# Reading a nanobody's interface with CheW, change by change

How does a protein hold on to a surface where greasy side chains lie among charged, polar loops? Covering hydrocarbon is generally favorable, but every polar group stripped of water needs a new partner. That is the problem posed by our target, the chemotaxis protein CheW from Bacteroidia, and our binder is a nanobody.

Target sequence: MEDVQEITLLSFQIQEDTFAVNALKVDHILEVPENITPVPNAPEFIKGIINLHGNIIPVADMRIIMGKEDITSNQDNSIIVINPANNQDSRVGIMVDIVKEVIETKSSELKETVLDGKKGLIESFEGTLLINDEFIHIIDMNNLAEIIEK

Starting nanobody: EVQLVESGGGLVQPGGSLTLSCAASGFTVSHFGMAWYRQAPGKKRELVAYISAFGFIYYMDSVKGRFTISRDNAKNSVYLQMNSLRAEDTAVYYCAKSPGYDFEVGTYTPPYWGQGTLVTVSS

Backbone model:
């Protein structure tokens, strides 16, 4: 049978770079609330927790996770709530600069992601797309979940 | 004013090497995607190599393993190391800044292109 799989992605920006996650693992997209509850002694990238319909969900700042060195401005941010393990207790929120669009593509369109040296905490990507002269880097959600939950 | 100045082109024999340089002014190269394009006579311009703000890298298939893109933030410059050159690599090479929102100035910036540097691979 064919090795080619259909892939549905949700794209977003962190600073000038475009990333995506498997859209089927996205639970909610939220505006950043006024009150994110801080977590004492949490890693720097944890902004805190939010209450989503009675569930406590940690929120991570993706700029810090990706190792952004020159964060320069505040702007409106969004939280993408993801569920990598398909488990209510495994949901995490990722804070990103701009949520973009849903993209449908095929696994045959993926290119190997190459990163110049280690940067930030992410070590694994599922691949990279080139669409309309835009590179979109697909985050390995298992690697991301391991970083946030550690 | 934004400027991109390419240099390092020239005549080289097959199997030889060249290093192209792109000196940028008017913006910070580490904040944007930077690319090398090339255009051979009668051909469409094609993307050769790309490095994103976060350091993600792309190479076209025919140059993968032979070419290396890099960035020197202290010199605000981008480089293309070209090894094992072949006749089909003959082209004008252009340095380009990708379009994008510039978070330092708070506005969208367009793409910018250099004037190009000629690479000729010939015996």
């Amino acid at each position: 049978m064919e090795d080619v799989q259909e892939i549905t992605l949700l794209s977003f920006q962190i600073q000038e770079d475009t990333f995506a996650v498997n859209a089927l693992k996205v639970d909610h997209i939220l505006e950043v609330p006024e009150n994110i509850t801080p977590v004492p002694n949490a890693p720097e990238f944890i902004k805190g927790i939010i209450n989503l319909h009675g569930n406590i969900i940690p929120v991570a700042d993706m700029r810090i996770i990706m190792g952004k060195e020159d964060i320069t401005s505040n702007q409106d941010n969004s939280i993408i709530v993801i569920n990598p393990a398909n488990n209510q207790d495994s949901r995490v929120g990722i804070m990103v600069d701009i949520v973009k669009e849903v993209i449908e593509t095929k696994s045959s369109e993926l290119k190997e992601t190459v990163l110049d040296g280690k940067k930030g905490l992410i070590e694994s990507f599922e691949g990279t797309l080139l669409i309309n002269d835009e590179f979109i880097h697909i985050i390995d959600m298992n690697n991301l979940a391991e970083i946030i939950e550690k | 004013e934004v400027q991109l100045v390419e240099s390092g082109g020239g005549l080289v024999q097959p199997g030889g090497s060249l290093t192209l340089s792109c000196a940028a002014s008017g913006f910070t190269v580490s904040h944007f995607g930077m690319a090398w394009y090339r255009q051979a006579p009668g051909k469409k311009r094609e993307l050769v190599a790309y490095i994103s703000a976060f350091g993600f890298i792309y190479y076209m298939d025919s140059v993968k393993g032979r070419f290396t893109i890099s960035r020197d933030n202290a010199k605000n410059s981008v480089y293309l190391q070209m090894n094992s050159l072949r006749a089909e690599d003959t082209a004008v090479y252009y340095c380009a800044k990708s379009p994008g929102y510039d978070f330092e100035v708070g506005t969208y910036t367009p793409p910018y292109w250099g004037q190009g540097t000629l690479v000729t691979v010939s015996s």

Nothing here is tested at the bench: the structures and all effects on binding come from a model. Each mutant is built on the best design so far, the template, and compared with it. Changes are always in the nanobody, and numbering runs sequentially along each chain, without an antibody scheme.

## 1. p.Phe56Leu and p.Phe103Tyr

We begin by swapping a CDR2 ring for a branched chain and adding a hydroxyl in CDR3. The starting design has no reliable placement on CheW, so neither phenylalanine has known partners. The pair is predicted to be neutral. The mutant's placement is also uncertain, and we keep the template.

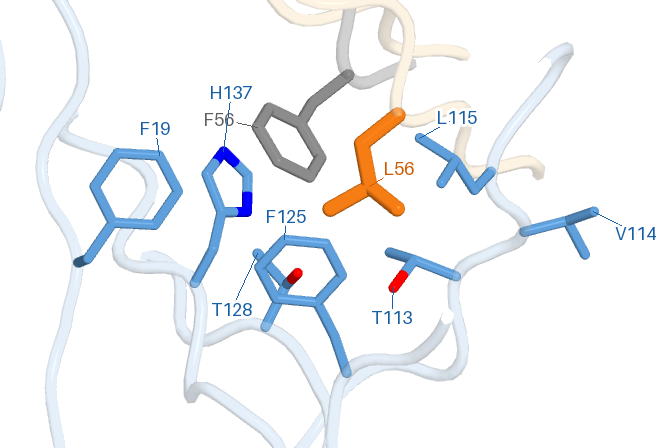
The p.Phe56Leu change near CheW Phe19, Leu115 and Phe125, with the old side chain gray, the new one orange and target residues blue. These views use one predicted model apiece and draw its polar contacts as dashes; the text goes by what most predictions agree on, which may be fewer bonds.

## 2. p.Ile57Trp

Ile57 in CDR2, also without assignable contacts, becomes a bulky tryptophan. This mutant is predicted to bind worse and is dropped. No dependable complex emerges to tell us why.

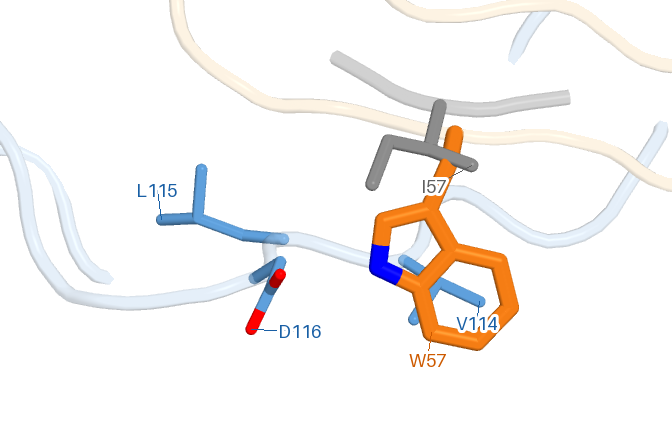
The p.Ile57Trp change beside CheW Val114, Leu115 and Asp116.

## 3. p.Ile57Leu

The same isoleucine now becomes its isomer, leucine. The change is predicted to improve binding, and this mutant becomes the template.

We now have a pose to interpret. Leu57 makes a backbone-to-backbone hydrogen bond with CheW Val114 and rests against Val114 and Asp116. Moving the branch away from the main chain may ease that close approach in this background, though we have no earlier pose for comparison.

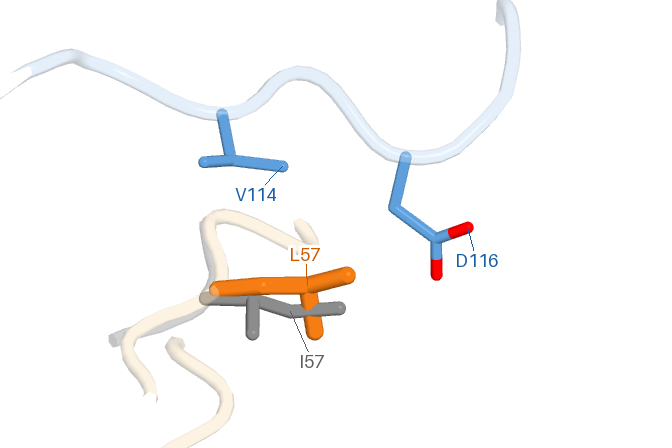
The p.Ile57Leu change with CheW Val114 and Asp116.

## 4. p.Phe103Tyr

Phe103, which lies against CheW Gln15, Glu16 and Thr72, gains a hydroxyl. The mutant is inferior by the score, so phenylalanine stays.

Tyr103 keeps Gln15 but exchanges the other partners for Ser73 and Asp97, while the nanobody's Phe54 loses its own contact with Gln15. In this pose, accommodating the hydroxyl may cost packing elsewhere.

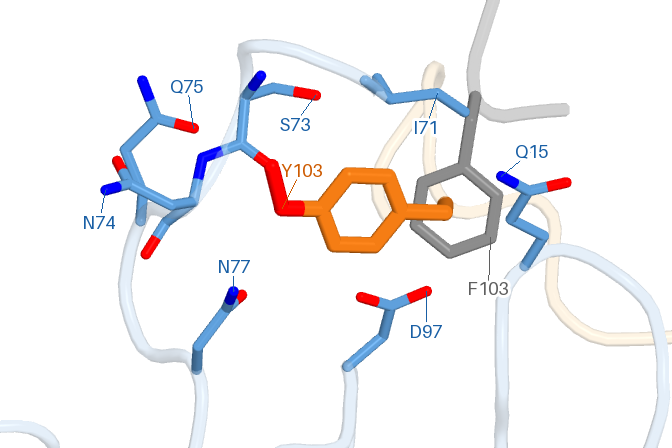
The p.Phe103Tyr change among CheW residues including Gln15, Ser73 and Asp97.

## 5. p.Ile51Gln and p.Phe103Tyr

The same replacement of Phe103 now comes with a glutamine for Ile51, a CDR2 residue that only grazes CheW Asp116. Together they are predicted to be beneficial, and both enter the template.

The nanobody shifts on the target. Tyr103 meets CheW Gln15 and Asp70, and the nanobody's Phe54 leaves Ile14 and gains Leu115 and Lys119. Hydrogen bonds from its Ser52 and Ala53 to CheW Asp17 disappear. Only Gln51 distinguishes this mutant from the previous one, yet it too merely grazes Asp116, so it probably acts indirectly, perhaps through the shape of CDR2.

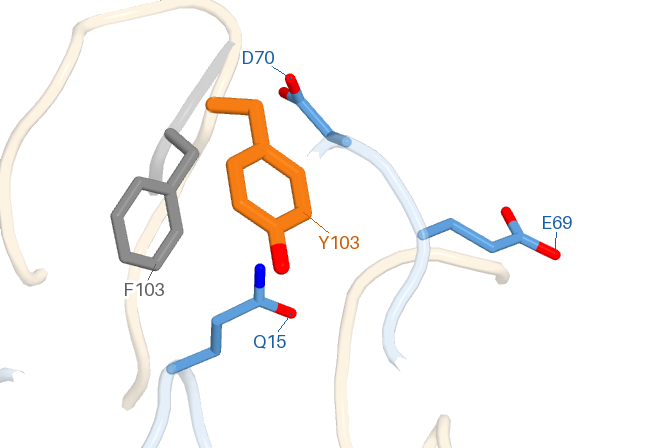
The p.Phe103Tyr change near CheW Gln15, Glu69 and Asp70, with the old binder laid onto the new pose.

## 6. p.Ala53His and p.Tyr103Gln

Ala53, which touches CheW Glu16, grows into histidine, while Tyr103, against Gln15 and Asp70, becomes glutamine. The mutant is predicted to bind far worse, and we discard it. The model can no longer place it reliably. Crowding in CDR2 and loss of the CDR3 ring are both plausible causes, and we cannot separate them.

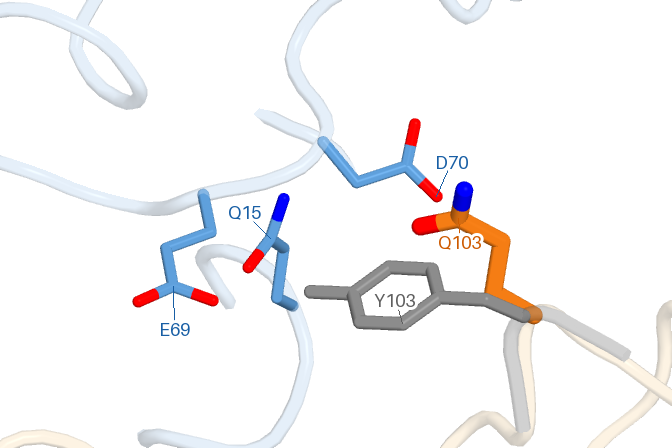
The p.Tyr103Gln change near CheW Gln15, Glu69 and Asp70, with the mutant laid onto the template's pose.

## 7. p.Ser52Leu

Ser52 in CDR2, in marginal contact with CheW Asp17, becomes leucine. This is predicted to be strongly deleterious, and serine remains. With the pose now undefined, we can only infer that a larger, greasy group fits poorly beside the carboxylate or distorts the loop. A residue with little contact is not necessarily free to vary.

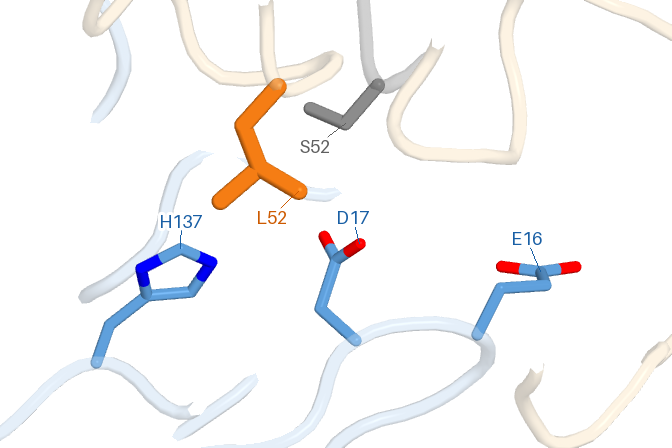
The p.Ser52Leu change beside CheW Glu16, Asp17 and His137.

## 8. p.Leu57Phe and p.Tyr108Phe

Phenylalanine replaces both Leu57, which sits on CheW Val114 and Asp116, and Tyr108 in CDR3, which touches Gln13. The pair is predicted to impair binding severely, so the template stands. No convincing pose survives. A ring at 57 might obstruct the backbone pairing, consistent with the tryptophan result, but the missing hydroxyl at 108 could also matter.

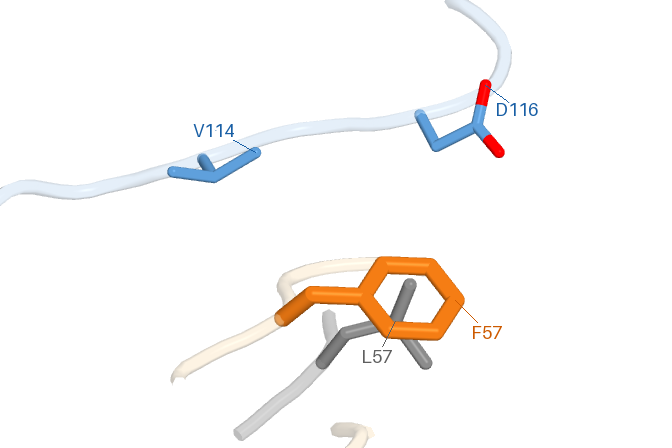
The p.Leu57Phe change with CheW Val114 and Asp116.

## 9. p.Phe56Ile

Phe56 nestles among CheW Phe19, Thr113, Leu115, Phe125 and His137, and here it becomes isoleucine. By the score the mutant is far inferior, and it is set aside. This change alone leaves the placement unresolved. Hydrophobicity seems insufficient: a shorter, branched chain probably cannot span the patch as a flat ring does.

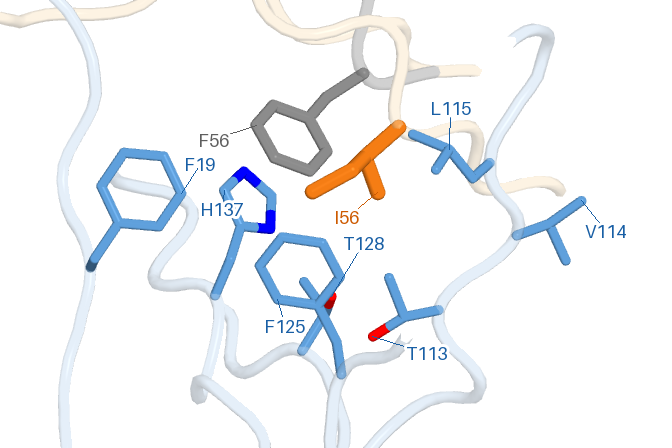
The p.Phe56Ile change among CheW residues including Phe19, Leu115, Phe125 and His137.

## 10. p.Phe56Ser and p.Tyr108Arg

Serine now takes the place of Phe56 in that patch, and arginine replaces Tyr108 beside CheW Gln13. Predicted binding is far worse, and neither change is kept. There is no trustworthy complex to inspect. A small polar residue would presumably leave the patch uncovered, although the arginine's share is unknown.

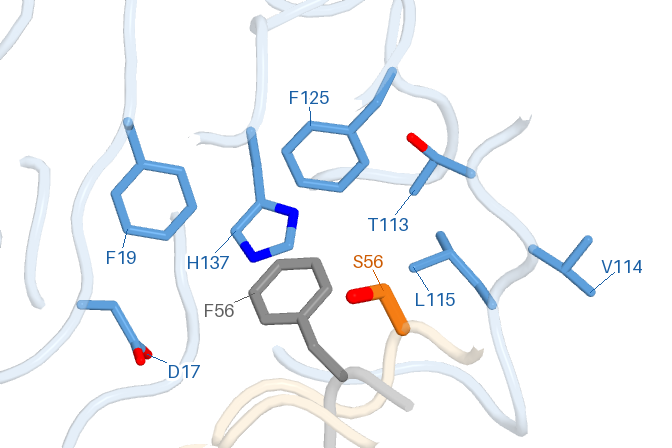
The p.Phe56Ser change near CheW Asp17, Phe19, Leu115 and Phe125.

## 11. p.Phe32Tyr and p.Glu104Lys

Phe32 in CDR1 gains a hydroxyl, and Glu104 in CDR3 reverses its charge. Neither original residue touches CheW consistently. This mutant is superior by the score and becomes the template.

Tyr32 still has no steady partner, and Lys104 just brushes CheW Asp70. A positive charge may suit that acidic loop better than a negative one, but these contacts explain little, and neither change can claim the gain alone.

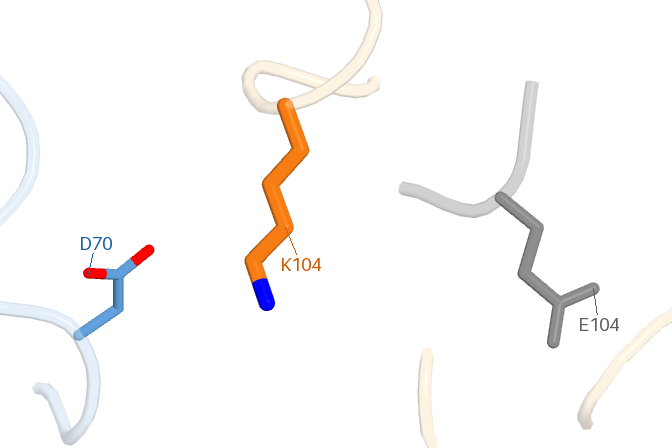
The p.Glu104Lys change near CheW Asp70, with the old binder laid onto the new pose.

## 12. p.Phe56Tyr and p.Leu57Ile

Phe56, which now touches CheW Asp17 as well as its patch, becomes tyrosine. Leu57, on Val114 and Asp116, returns to isoleucine. The combination is predicted to be neutral, and the template is unchanged.

The pose adjusts. Tyr56 keeps CheW Thr113 and His137 but trades its other partners for Thr128 and Phe135, while Ile57 preserves the backbone bond to Val114. The nanobody's Ser30 and Gln51 gain hydrogen bonds to Glu69 and Asp116 respectively, and its His31 meets Asp70. Meanwhile its Phe54 loses Lys119 and its Tyr58 loses Lys111. Gains and losses appear to cancel, and isoleucine at 57 is tolerated in this setting.

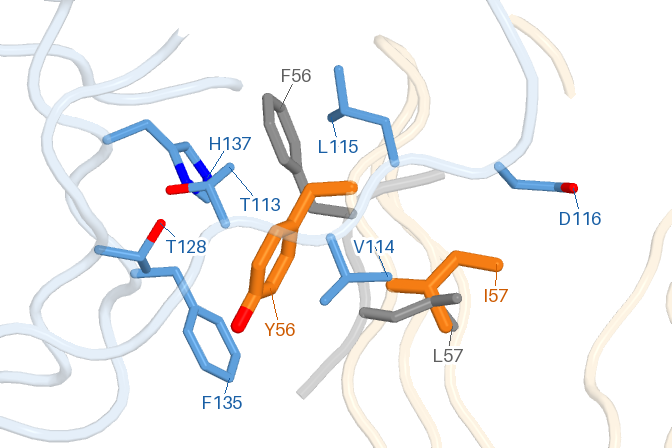
The p.Phe56Tyr and p.Leu57Ile changes with CheW Thr113, Val114, Asp116, Thr128, Phe135 and His137.

## 13. p.Leu57Lys and p.Tyr103Gln

Lysine replaces Leu57 next to CheW Val114 and Asp116. Glutamine replaces Tyr103, which leans on Gln15 and Asp70 and now hydrogen-bonds to the latter. These changes are predicted to impair binding greatly and are not retained.

The placement becomes uncertain. Any attraction between lysine and Asp116 apparently fails to repay the loss of the leucine's packing, the tyrosine's contacts, or both.

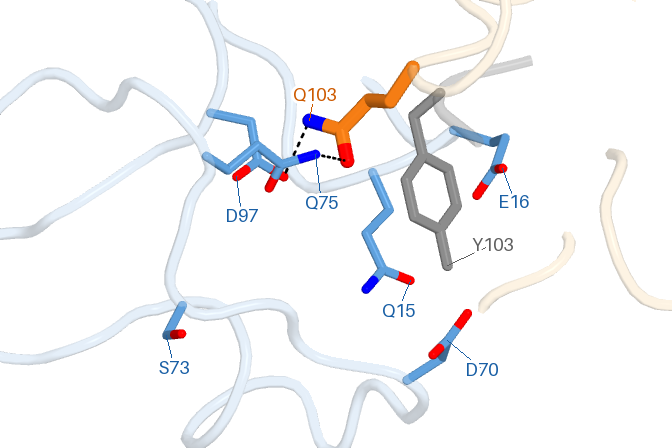
The p.Tyr103Gln change near CheW Gln15, Glu16 and Asp70.

## 14. p.Tyr50Glu and p.Phe54Trp

In CDR2, Tyr50, against CheW Phe135, becomes glutamate. Phe54, surrounded by Met66, Gly67, Lys68, Leu115 and Lys119, becomes tryptophan. The mutant is predicted to bind much worse, so we keep the template.

Here the complex remains interpretable. Trp54 retains most of its neighbors and its backbone bond to CheW Lys119, loses Gly67, reaches Phe125 and hydrogen-bonds to the Met66 backbone. Glu50 still contacts Phe135, and the nanobody's Phe56 loses Asp17. Pressing a carboxylate against a nonpolar ring may be costly, or the larger tryptophan may strain the fit. An added hydrogen bond does not guarantee a better design.

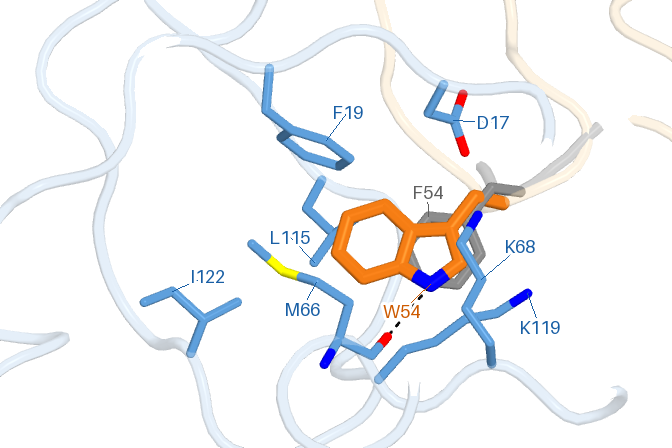
The p.Phe54Trp change among CheW residues including Met66, Lys68, Leu115 and Lys119.

## 15. p.Phe56Ile and p.Tyr103Asn

Isoleucine replaces Phe56 at the patch around CheW Phe19 and Phe125, and asparagine replaces Tyr103 beside Gln15 and Asp70. The pair is predicted to be highly deleterious and is rejected. The model finds no secure arrangement. Mutant 9 suggests that losing the ring at 56 could suffice, so we learn little about asparagine.

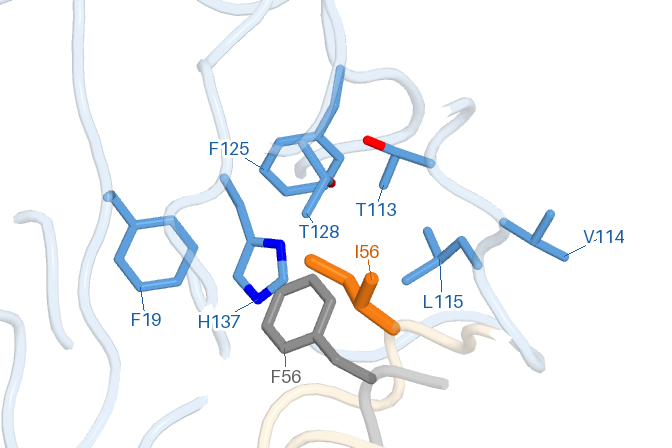
The p.Phe56Ile change beside CheW Phe19, Thr113, Phe125 and His137.

## 16. p.Gln51Ile

Gln51, still only skimming CheW Asp116, reverts to isoleucine. The reversion is far inferior by the score, and glutamine stays.

Ile51 has no persistent contact with CheW. Losing so faint a touch hardly explains so large an effect. As with mutant 5, we can infer that glutamine helps shape or orient CDR2.

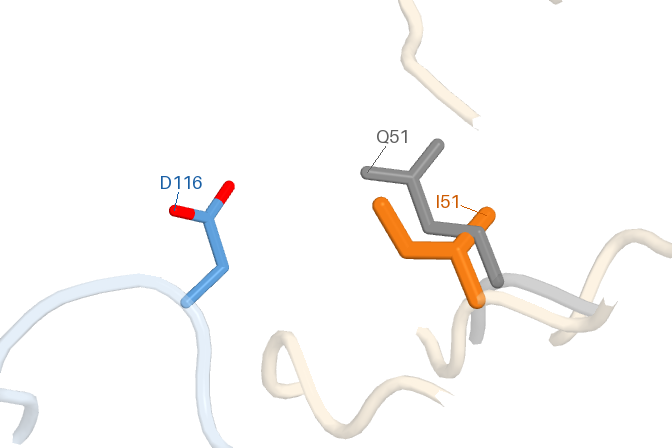
The p.Gln51Ile change beside CheW Asp116.

## What CheW asks of a binder

The best design overall is mutant 11, carrying p.Phe32Tyr, p.Ile51Gln, p.Ile57Leu, p.Phe103Tyr and p.Glu104Lys. It is predicted to bind far better than the start, with moderate confidence in the modelled interface.

Its sequence: EVQLVESGGGLVQPGGSLTLSCAASGFTVSHYGMAWYRQAPGKKRELVAYQSAFGFLYYMDSVKGRFTISRDNAKNSVYLQMNSLRAEDTAVYYCAKSPGYDYKVGTYTPPYWGQGTLVTVSS

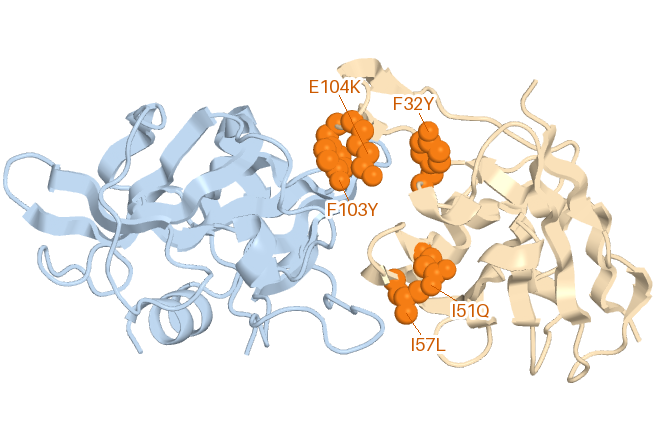
The whole final complex, with CheW pale blue, the nanobody pale orange and side chains that differ from the start as orange spheres.

The predictions favor an interface carried by CDR2, combining backbone hydrogen bonds with aromatic packing. The nanobody's Gly55 and Leu57 pair with the backbone of CheW Asp116 and Val114. Its Phe54 lies between the target's Met66 to Lys68 stretch and Leu115 and Lys119, while its Phe56 covers the patch around Phe19, Leu115, Phe125 and His137. Its Tyr50, Tyr58 and framework Leu47 gather on CheW Phe135.

The preferred side chains are a ring at 56 and a medium aliphatic chain at 57: phenylalanine and leucine, with tyrosine and isoleucine tolerated as a pair. Glutamine at 51 and serine at 52 matter despite scant contact. In CDR3, Tyr103 reaches CheW Gln15 and Asp70, but it features in a gain only alongside Gln51. Tyr32 and Lys104 are likewise supported only together.

The predictions argue against leucine at 52, tryptophan at 57, and isoleucine at 51 or 56. More tentatively, because these changes come only in pairs, they discourage glutamate at 50, extra bulk at 53 or 54, phenylalanine or lysine at 57, and an amide in place of the ring at 103.